The surface that the binder covered on release factor glutamine methyltransferase, from Actinomycetota, was made of several helices, short stretches of strand and neighbouring loops. It mixed exposed hydrophobic side chains with many arginines and acidic residues. The binder was a 65-residue miniprotein of three helices. All structures and outcomes here were predicted by computation, and none was checked by experiment.

Target sequence: MALTKCCKATSKSSPRRSRQKSVARRSNPAGCDARRSAVTLAELLRTTAGYLAEKGVDSPRVDAELLLSRALGLSRIELYTQHDRPLNADEISAAREFVRRRAAREPLAYILGDWGFRRLILKTDARALVPRPETEILVDRALALLADVESPRIVDVGTGSGAIALALKDELPAATVTAVDLSPDALALASENAAALDLAVAFVESDLLGAVEGPFDLIASNPPYVDDDEAPGLPPEVRDHEPKLAVFGHGETERLADAARAKLVSGGALVLECHEAKTDQIAATLTALGYDDVRVTNDLAGRARVVEGRWTP

Starting binder sequence: MRQELKKEIIKKLLKRLKPYFDDDDELYDYASHSARALLNDKKFDGMTADEIVEWFVERFIKVLG

Predicted starting complex, target first:
């Protein structure tokens, strides 16, 4: 879920980090070999992470590694195996522009232009929410719920970059996948991703399920849930750069749960990503609407994340 | 099974790297991106999750810890 970091109001406890080093003594009275050491990759990584942390970036180590990996044409692993390699001025300059954009709080995935999700690499830009790693749990649940369905019909509501829809089509090739979004810009990005991955998904502009016909075997969604008055607590990269339609919610989860009942086959499933503080409420809503087998699933860090229910009228 | 190995690596990294992170969301992001990078590198083909995690944590501590 891309907004977990946005919605987490953290009073950071003080870490036991003490990184003061003794001042190195300069002593070269001869001066015959006063050669300055070039900045090493490890030094640039540490300096960049520290700088981004000072600018308030939430994941400064991730950002430093990915930016330098891209700028230097090195894999993440090569950053560690080549950590003591000195860098030349061109290499430092190549990194500087990416670091400047990130320090101005442009989202990392937009700077890089692509992002990993499940087995895929997706194009990313300002047209859609950056896919979040916890959203992969939703895909796990969808696959499990469809394990005994031969050629499932699936709809992904609020598809954004296409992350959920494309991952499901990639991992269930026999599925018929429809992806809907209210934003034509998001659908354009998702369509570009589908074409680049050679994955056949139907894209439809729709307010929730209004423009699509059922029935579906599974309805999946990571709908926006941030209340408008929570905007000041969001990281600037989300608040200022990611699409407001993808971030700010006005009851979409509940409206989707209500509408989905008319669009699911008997025995079909609804699978929703939710903020951890809201999963019990949404589970209760599904039960009150008549869904059976309502379940909450945690992400890998143990926080409640995915709510599902079956429609068995 | 690559996704199951990825999840196993993520869980182990969350536990092993916890002392170096103040923010659990940053830790989750870091573990997820690191697991993806590790599994995309052929150096680790055929290695167990424990072997991969030990290799990475040792180097993380030396470079960024």
């Amino acid at each position: 879920m891309a907004l977990t970091k946005c919605c987490k109001a953290t009073s950071k406890s003080s870490p036991r980090r003490s990184r003061q080093k003794s001042v190195a003594r300069r002593s070269n009275p001869a001066g015959c070999d006063a050669r300055r050491s070039a900045v090493t990759l490890a030094e640039l990584l540490r300096t960049t992470a520290g700088y981004l942390a000072e600018k308030g970036v939430d994941s400064p180590r991730v950002d430093a590694e990915l930016l330098l990996s891209r700028a230097l044409g090195l894999s993440r692993i090569e950053l560690y195996t080549q950590h003591d390699r000195p860098l030349n001025a061109d290499e430092i300059s190549a990194a500087r522009e990416f670091v400047r954009r990130r320090a101005a709080r442009e989202p990392l995935a937009y700077i890089l232009g692509d992002w990993g999700f499940r087995r895929l690499i997706l194009k990313t830009d300002a047209r859609a929410l950056v896919p979040r790693p916890e959203t992969e749990i939703l895909v796990d649940r969808a696959l499990a719920l469809l394990a005994d369905v031969e050629s499932p019909r699936i709809v992904d509501v609020g598809t954004g970059s296409g992350a959920i829809a494309l991952a499901l089509k990639d991992e269930l090739p026999a599925a018929t996948v429809t992806a809907v979004d209210l934003s034509p810009d998001a659908l354009a990005l998702a369509s570009e991703n589908a074409a680049a991955l050679d994955l056949a998904v139907a894209f439809v502009e729709s307010d929730l399920l209004g423009a699509v016909e059922g029935p579906f075997d599974l309805i999946a969604s990571n709908p926006p849930y941030v209340d408008d008055d929570e905007a000041p607590g969001l990281p600037p990269e989300v608040r200022d750069h990611e699409p407001k339609l993808a971030v700010f919610g006005h009851g979409e989860t509940e409206r989707l749960a209500d509408a989905a009942r008319a669009k699911l086959v008997s025995g079909g499933a609804l699978v929703l990503e939710c903020h951890e503080a809201k999963t019990d409420q949404i589970a209760a809503t599904l039960t009150a609407l008549g869904y059976d087998d309502v379940r909450v699933t945690n992400d890998l860090a143990g926080r409640a994340r995915v709510v599902e229910g079956r429609w068995t009228p | 099974m690559r996704q199951e190995l990825k999840k196993e690596i993520i869980k182990k990294l969350l536990k092993r790297l916890k002392p170096y992170f103040d923010d659990d969301d940053e830790l989750y992001d870091y573990a997820s991106h690191s697991a993806r990078a590790l599994l995309n590198d052929k150096k680790f083909d055929g290695m167990t999750a424990d072997e991969i995690v030990e290799w990475f944590v040792e180097r993380f501590i030396k470079v960024l810890g």

The binder's second helix ran across the middle of the site. Its first helix lay near target Arg118, Glu136 and Leu300, and its third near target Arg46 and Tyr80. Each design was built on, and compared with, the best sequence so far, called the template.

## Design 1: position 30

Binder Tyr30, in the second helix, was changed to Met. The tyrosine had rested against target Arg61, Val62 and Glu65 and made hydrogen bonds to Glu65 and Tyr80.

The result was a predicted gain, and Met30 entered the template. Methionine kept the packing but gave up the hydrogen bonds, while binder Phe60 eased away from target Arg61. A flexible nonpolar chain probably fitted this spot better than a rigid ring. Hydrogen bonds can be worth little when their partners could bond to water instead.

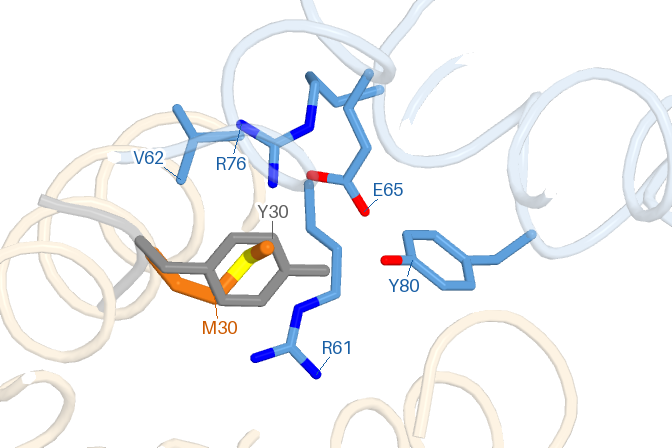
Binder Tyr30 to Met beside target Arg61, Val62, Glu65 and Tyr80, with the old side chain gray, the new one orange and target residues blue. Throughout, dashed lines are the polar contacts of just the one model drawn; the text counts only contacts that most of the models share.

## Design 2: position 38

Binder Leu38, which lay against target Ile77 from the end of the second helix, became Lys.

A large predicted loss followed. The lysine abandoned Ile77 and sat near the positive charge of target Arg76. The whole binder moved, and its Tyr20, Phe21 and Glu26 lost contacts with target Pro60 and Arg61. Trading a hydrophobic contact for charge repulsion was the likely cause.

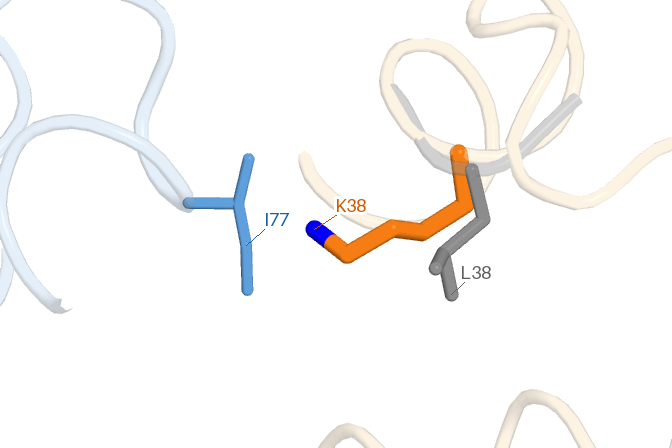
Binder Leu38 to Lys, with target Ile77.

## Design 3: position 60

In the third helix, binder Phe60 was replaced by Trp. The phenylalanine had only grazed target Arg61 and Tyr80.

The prediction was essentially unchanged, so the template kept Phe60. The larger ring made fuller contact with both residues, but binder His33 lost a backbone hydrogen bond with target Arg76. The two effects may have cancelled.

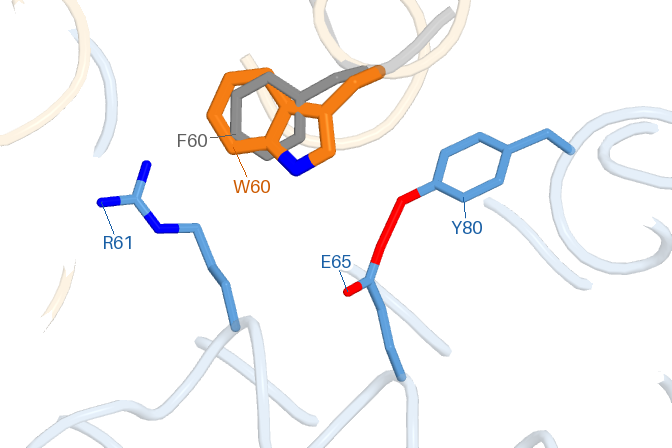
Binder Phe60 to Trp, with target Arg61, Glu65 and Tyr80.

## Design 4: positions 27, 29, 33 and 60

This design combined binder Leu27 to Met, Asp29 to His, His33 to Phe and Phe60 to Tyr. Leu27 had no lasting target contact, Asp29 hydrogen-bonded to target Ser59, and Phe60 brushed Arg61 and Tyr80. His33 lay against target Val62, Leu66 and Trp115 and had the backbone hydrogen bond with Arg76.

Together they produced a large predicted loss. His29 turned toward target Pro133 and Glu134, and Phe33 kept Leu66 and Trp115 but lost Val62 and Arg76. Met27 stayed out of contact, and Tyr60 only skimmed Arg61. Binder Tyr20, Phe21 and Glu26 again lost contacts around target Arg61. The middle helix may have been seated less well, though no single substitution could be blamed.

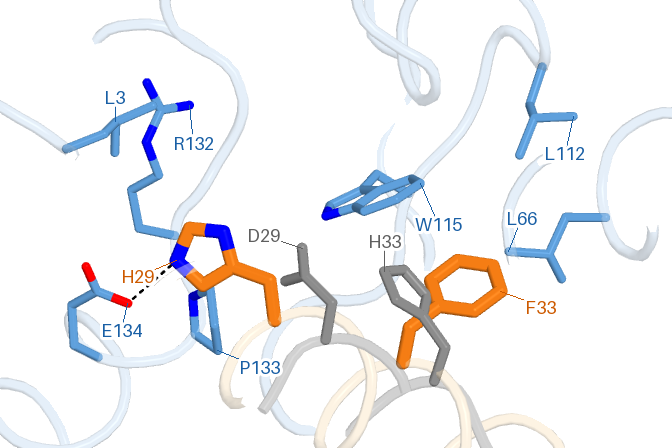
Binder His33 to Phe and Asp29 to His, with target Leu66, Trp115, Pro133 and Glu134.

## Design 5: position 32

Binder Ser32, a second-helix residue that just reached target Pro133, was lengthened to Gln.

Neither a gain nor a loss was predicted, and Ser32 stayed. Glutamine settled against Pro133, but binder Leu14 and Tyr28 lost contacts with the target loop from Asp299 to Ala301. Added contact in one place seemed to be paid for nearby.

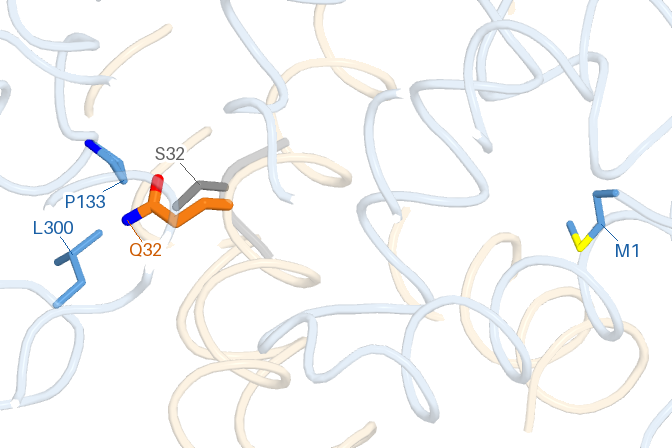
Binder Ser32 to Gln, with target Pro133 and Leu300.

## Design 6: position 28

Binder Tyr28 was changed to Ile. Its ring had extended from the second helix over target Asp299, Leu300 and Ala301, with a hydrogen bond to the Leu300 backbone.

This brought a predicted loss. Isoleucine reached only Ala301, and binder Leu14 lost its own contact with that residue. The short, branched side chain probably could not span the loop as the aromatic ring had.

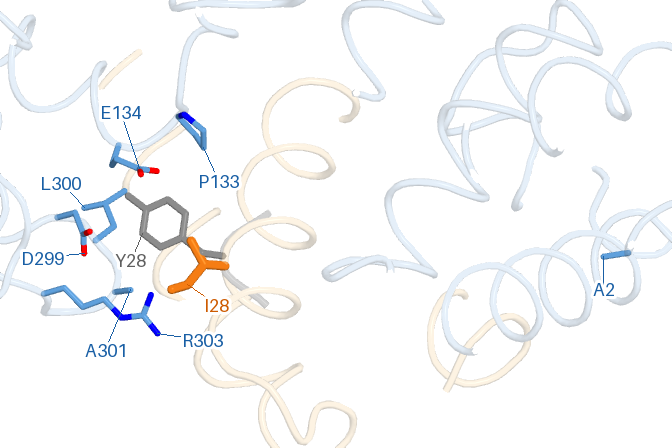
Binder Tyr28 to Ile, with target Pro133, Asp299, Leu300 and Ala301.

## Design 7: position 34

Binder Ser34, which hydrogen-bonded to target Arg76 from the second helix, became Asp.

The predicted loss was large, even though the aspartate formed a salt bridge with Arg76. Binder Tyr20, Phe21 and Glu26 lost contacts with target Pro60 and Arg61, and binder Asp23 and Glu26 ended up near target Asp58 and Asp63, respectively. The site may have had little tolerance for anything larger or more charged than serine, so that one ion pair came at the expense of the wider fit.

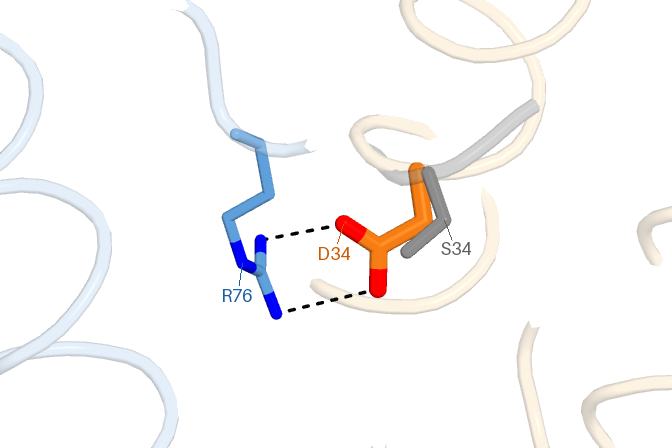
Binder Ser34 to Asp, with target Arg76.

## Design 8: positions 2, 32, 60 and 64

The binder substitutions were Arg2 to Tyr, Ser32 to Phe, Phe60 to Trp and Leu64 to Trp. Arg2, in the first helix, had no regular partner. Ser32 lightly touched target Pro133, as Phe60 did Arg61 and Tyr80. Leu64, ending the third helix, lay among target Leu45, Arg46, Arg61 and Glu65.

The combination gave a predicted gain and became the template. Tyr2 met target Arg119, Phe32 covered Pro133 and Glu136, and Trp60 leaned on Tyr80. Trp64 retained the leucine's neighbours, reached Ala49 and hydrogen-bonded to Glu65. Binder Gln3 and Lys6 gained hydrogen bonds to target Glu136 and the Arg118 backbone, respectively, while binder Leu14 and Tyr28 lost some contact with the loop around target Leu300.

The larger rings plausibly helped by covering more surface. Trp60 had made no difference alone and the others were not isolated, so the credit belonged to the group.

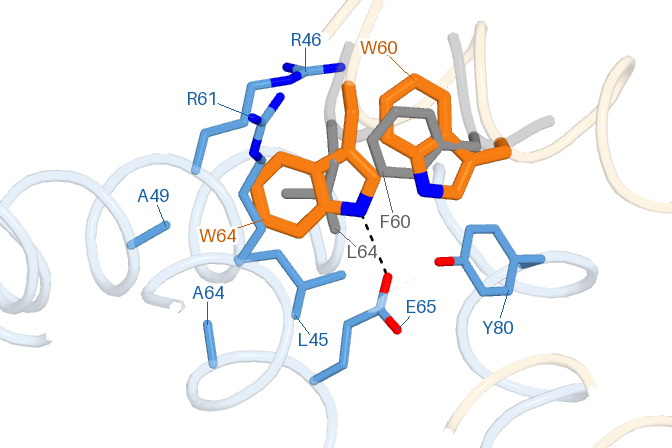
Binder Leu64 to Trp and Phe60 to Trp, with target Leu45, Arg46, Ala49, Arg61, Glu65 and Tyr80.

## Design 9: position 29

Binder Asp29, the hydrogen-bond partner of target Ser59, was replaced by Val.

The design came out level with the template and was not kept. Valine touched target Val62 instead, while binder Lys6 and Glu26 lost hydrogen bonds to the target backbone. The bond to Ser59 appeared dispensable, or the new hydrophobic contact made up for it.

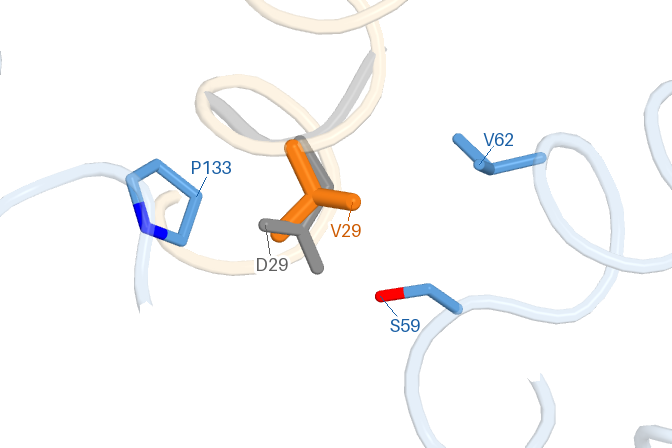
Binder Asp29 to Val, with target Ser59, Val62 and Pro133.

## Design 10: positions 10, 34, 36 and 62

Here binder Ile10 went to Met, Ser34 to Tyr, Arg36 to Asn and Lys62 to Ser. Ile10 had touched target Leu300, Ser34 had bonded to Arg76, and Lys62 had contacted Arg46 and His83. Arg36 had lain over target Gly116 and hydrogen-bonded to the backbone of Arg118 and Leu120.

The set led to a large predicted loss. Met10 kept Leu300, and Tyr34 gained hydrogen bonds to target Glu65 and Tyr80. However, Asn36 had no stable contact, Ser62 hardly reached His83, and binder Glu26 and Asp29 lost hydrogen bonds. Removing the arginine's backbone bonds and crowding position 34 were both plausible causes, but they could not be separated.

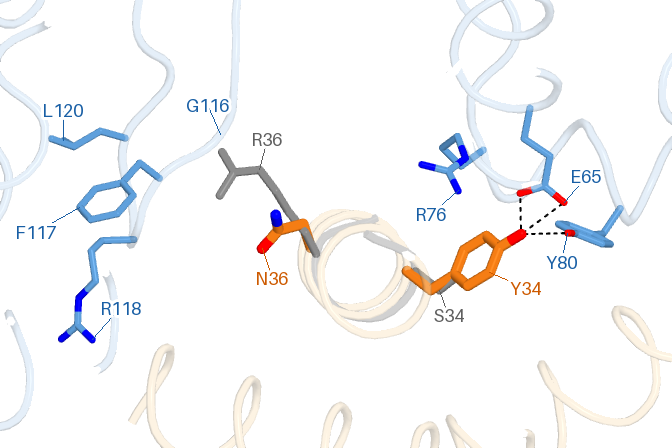
Binder Ser34 to Tyr and Arg36 to Asn, with target Glu65, Arg76, Tyr80, Gly116, Arg118 and Leu120.

## Design 11: position 25

Binder Asp25, which formed a salt bridge with target Arg303 from the start of the second helix, was trimmed to Ala.

No appreciable change was predicted, and the template stood. Alanine lost the bridge and made only faint contact with target Ser59. The ion pair probably added little, as is common where water competes for the charges.

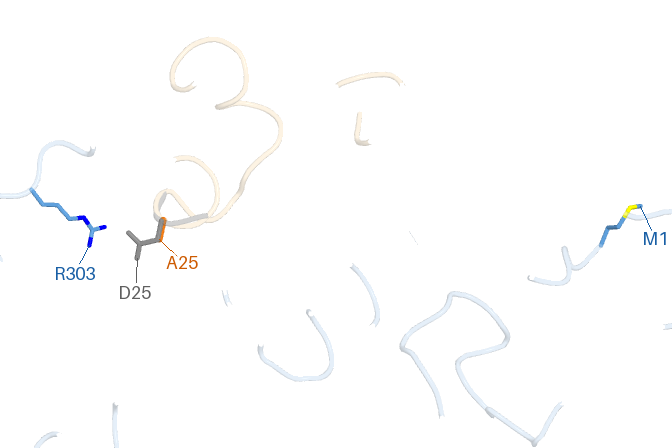
Binder Asp25 to Ala, with target Met1 and Arg303.

## Design 12: position 29

Binder Asp29, still bonded to target Ser59 in the template, had its charge reversed by a change to Arg.

The prediction held steady, and Asp29 was retained. Arginine kept the Ser59 bond, touched target Val62 and formed a salt bridge with Asp63, yet these additions brought no advantage. Since Asp, Val and Arg fared alike, charge seemed to matter little here.

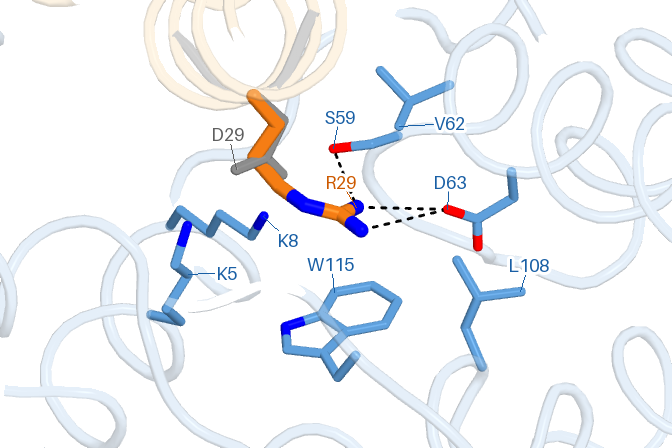
Binder Asp29 to Arg, with target Ser59, Val62 and Asp63.

## Design 13: position 20

Binder Tyr20, at the end of the first helix, was cut back to Ala. Its link to the target was a backbone hydrogen bond with Arg61.

The outcome matched the template, which remained in place. Ala20 made the same bond, presumably because a main-chain interaction did not need the ring.

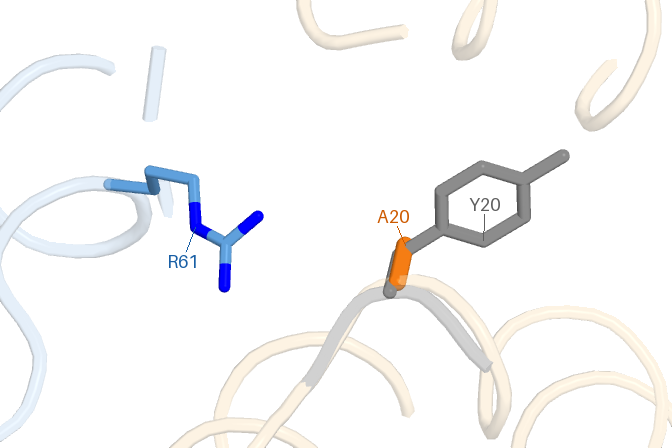
Binder Tyr20 to Ala, with target Arg61.

## Design 14: positions 21, 26, 28 and 36

This design joined binder Phe21 to Leu, Glu26 to Asp, Tyr28 to Asn and Arg36 to Glu. Phe21 had rested on target Arg61. Glu26 had touched Ser59 and Pro60 and held Arg61 by a salt bridge and a bond to its backbone. Tyr28 had covered Pro133, Leu300 and Ala301, and Arg36 had gripped the backbone of Arg118 and Leu120.

A large loss was predicted. Leu21 still met target Arg61, but Asp26 kept only the salt bridge, and Asn28 scarcely reached Ala301 and Arg303. Glu36 lost the backbone bonds and sat near the negative charge of target Glu136. Shorter side chains and repulsion probably both contributed, in unknown shares.

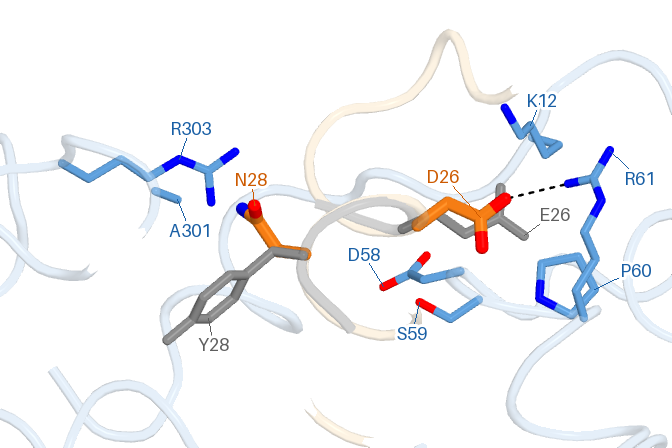
Binder Glu26 to Asp and Tyr28 to Asn, with target Ser59, Pro60, Arg61, Ala301 and Arg303.

## The resulting binder

Design 8 was the best overall, with a large predicted gain over the start and a confidently modelled interface. It carried Arg2 to Tyr, Tyr30 to Met, Ser32 to Phe, Phe60 to Trp and Leu64 to Trp.

Final binder sequence: MYQELKKEIIKKLLKRLKPYFDDDDELYDMAFHSARALLNDKKFDGMTADEIVEWFVERWIKVWG

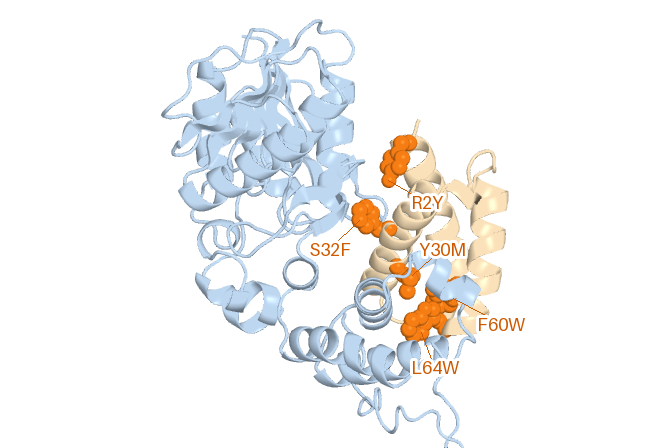
The final complex, with the target pale blue, the binder pale orange and the side chains that differ from the start as orange spheres.

The predictions favored a binder anchored by its second helix. Single substitutions supported a flexible nonpolar Met30 against target Val62, an aromatic Tyr28 over the Leu300 loop, a small neutral Ser34 beside Arg76 and a hydrophobic Leu38 on Ile77. Evidence for keeping binder Glu26, His33 and Arg36 was weaker, because they changed only in combinations. Aromatic residues at binder positions 2, 32, 60 and 64 were favored as a group, while positions 20, 25 and 29 tolerated the single changes tried.

The predictions argued against shortening side chains that reached the target's backbone, putting charges at binder positions 34 or 38, and disturbing the contacts around target Arg61, which were partly lost in every large setback. They favored a close overall fit more than any extra salt bridge.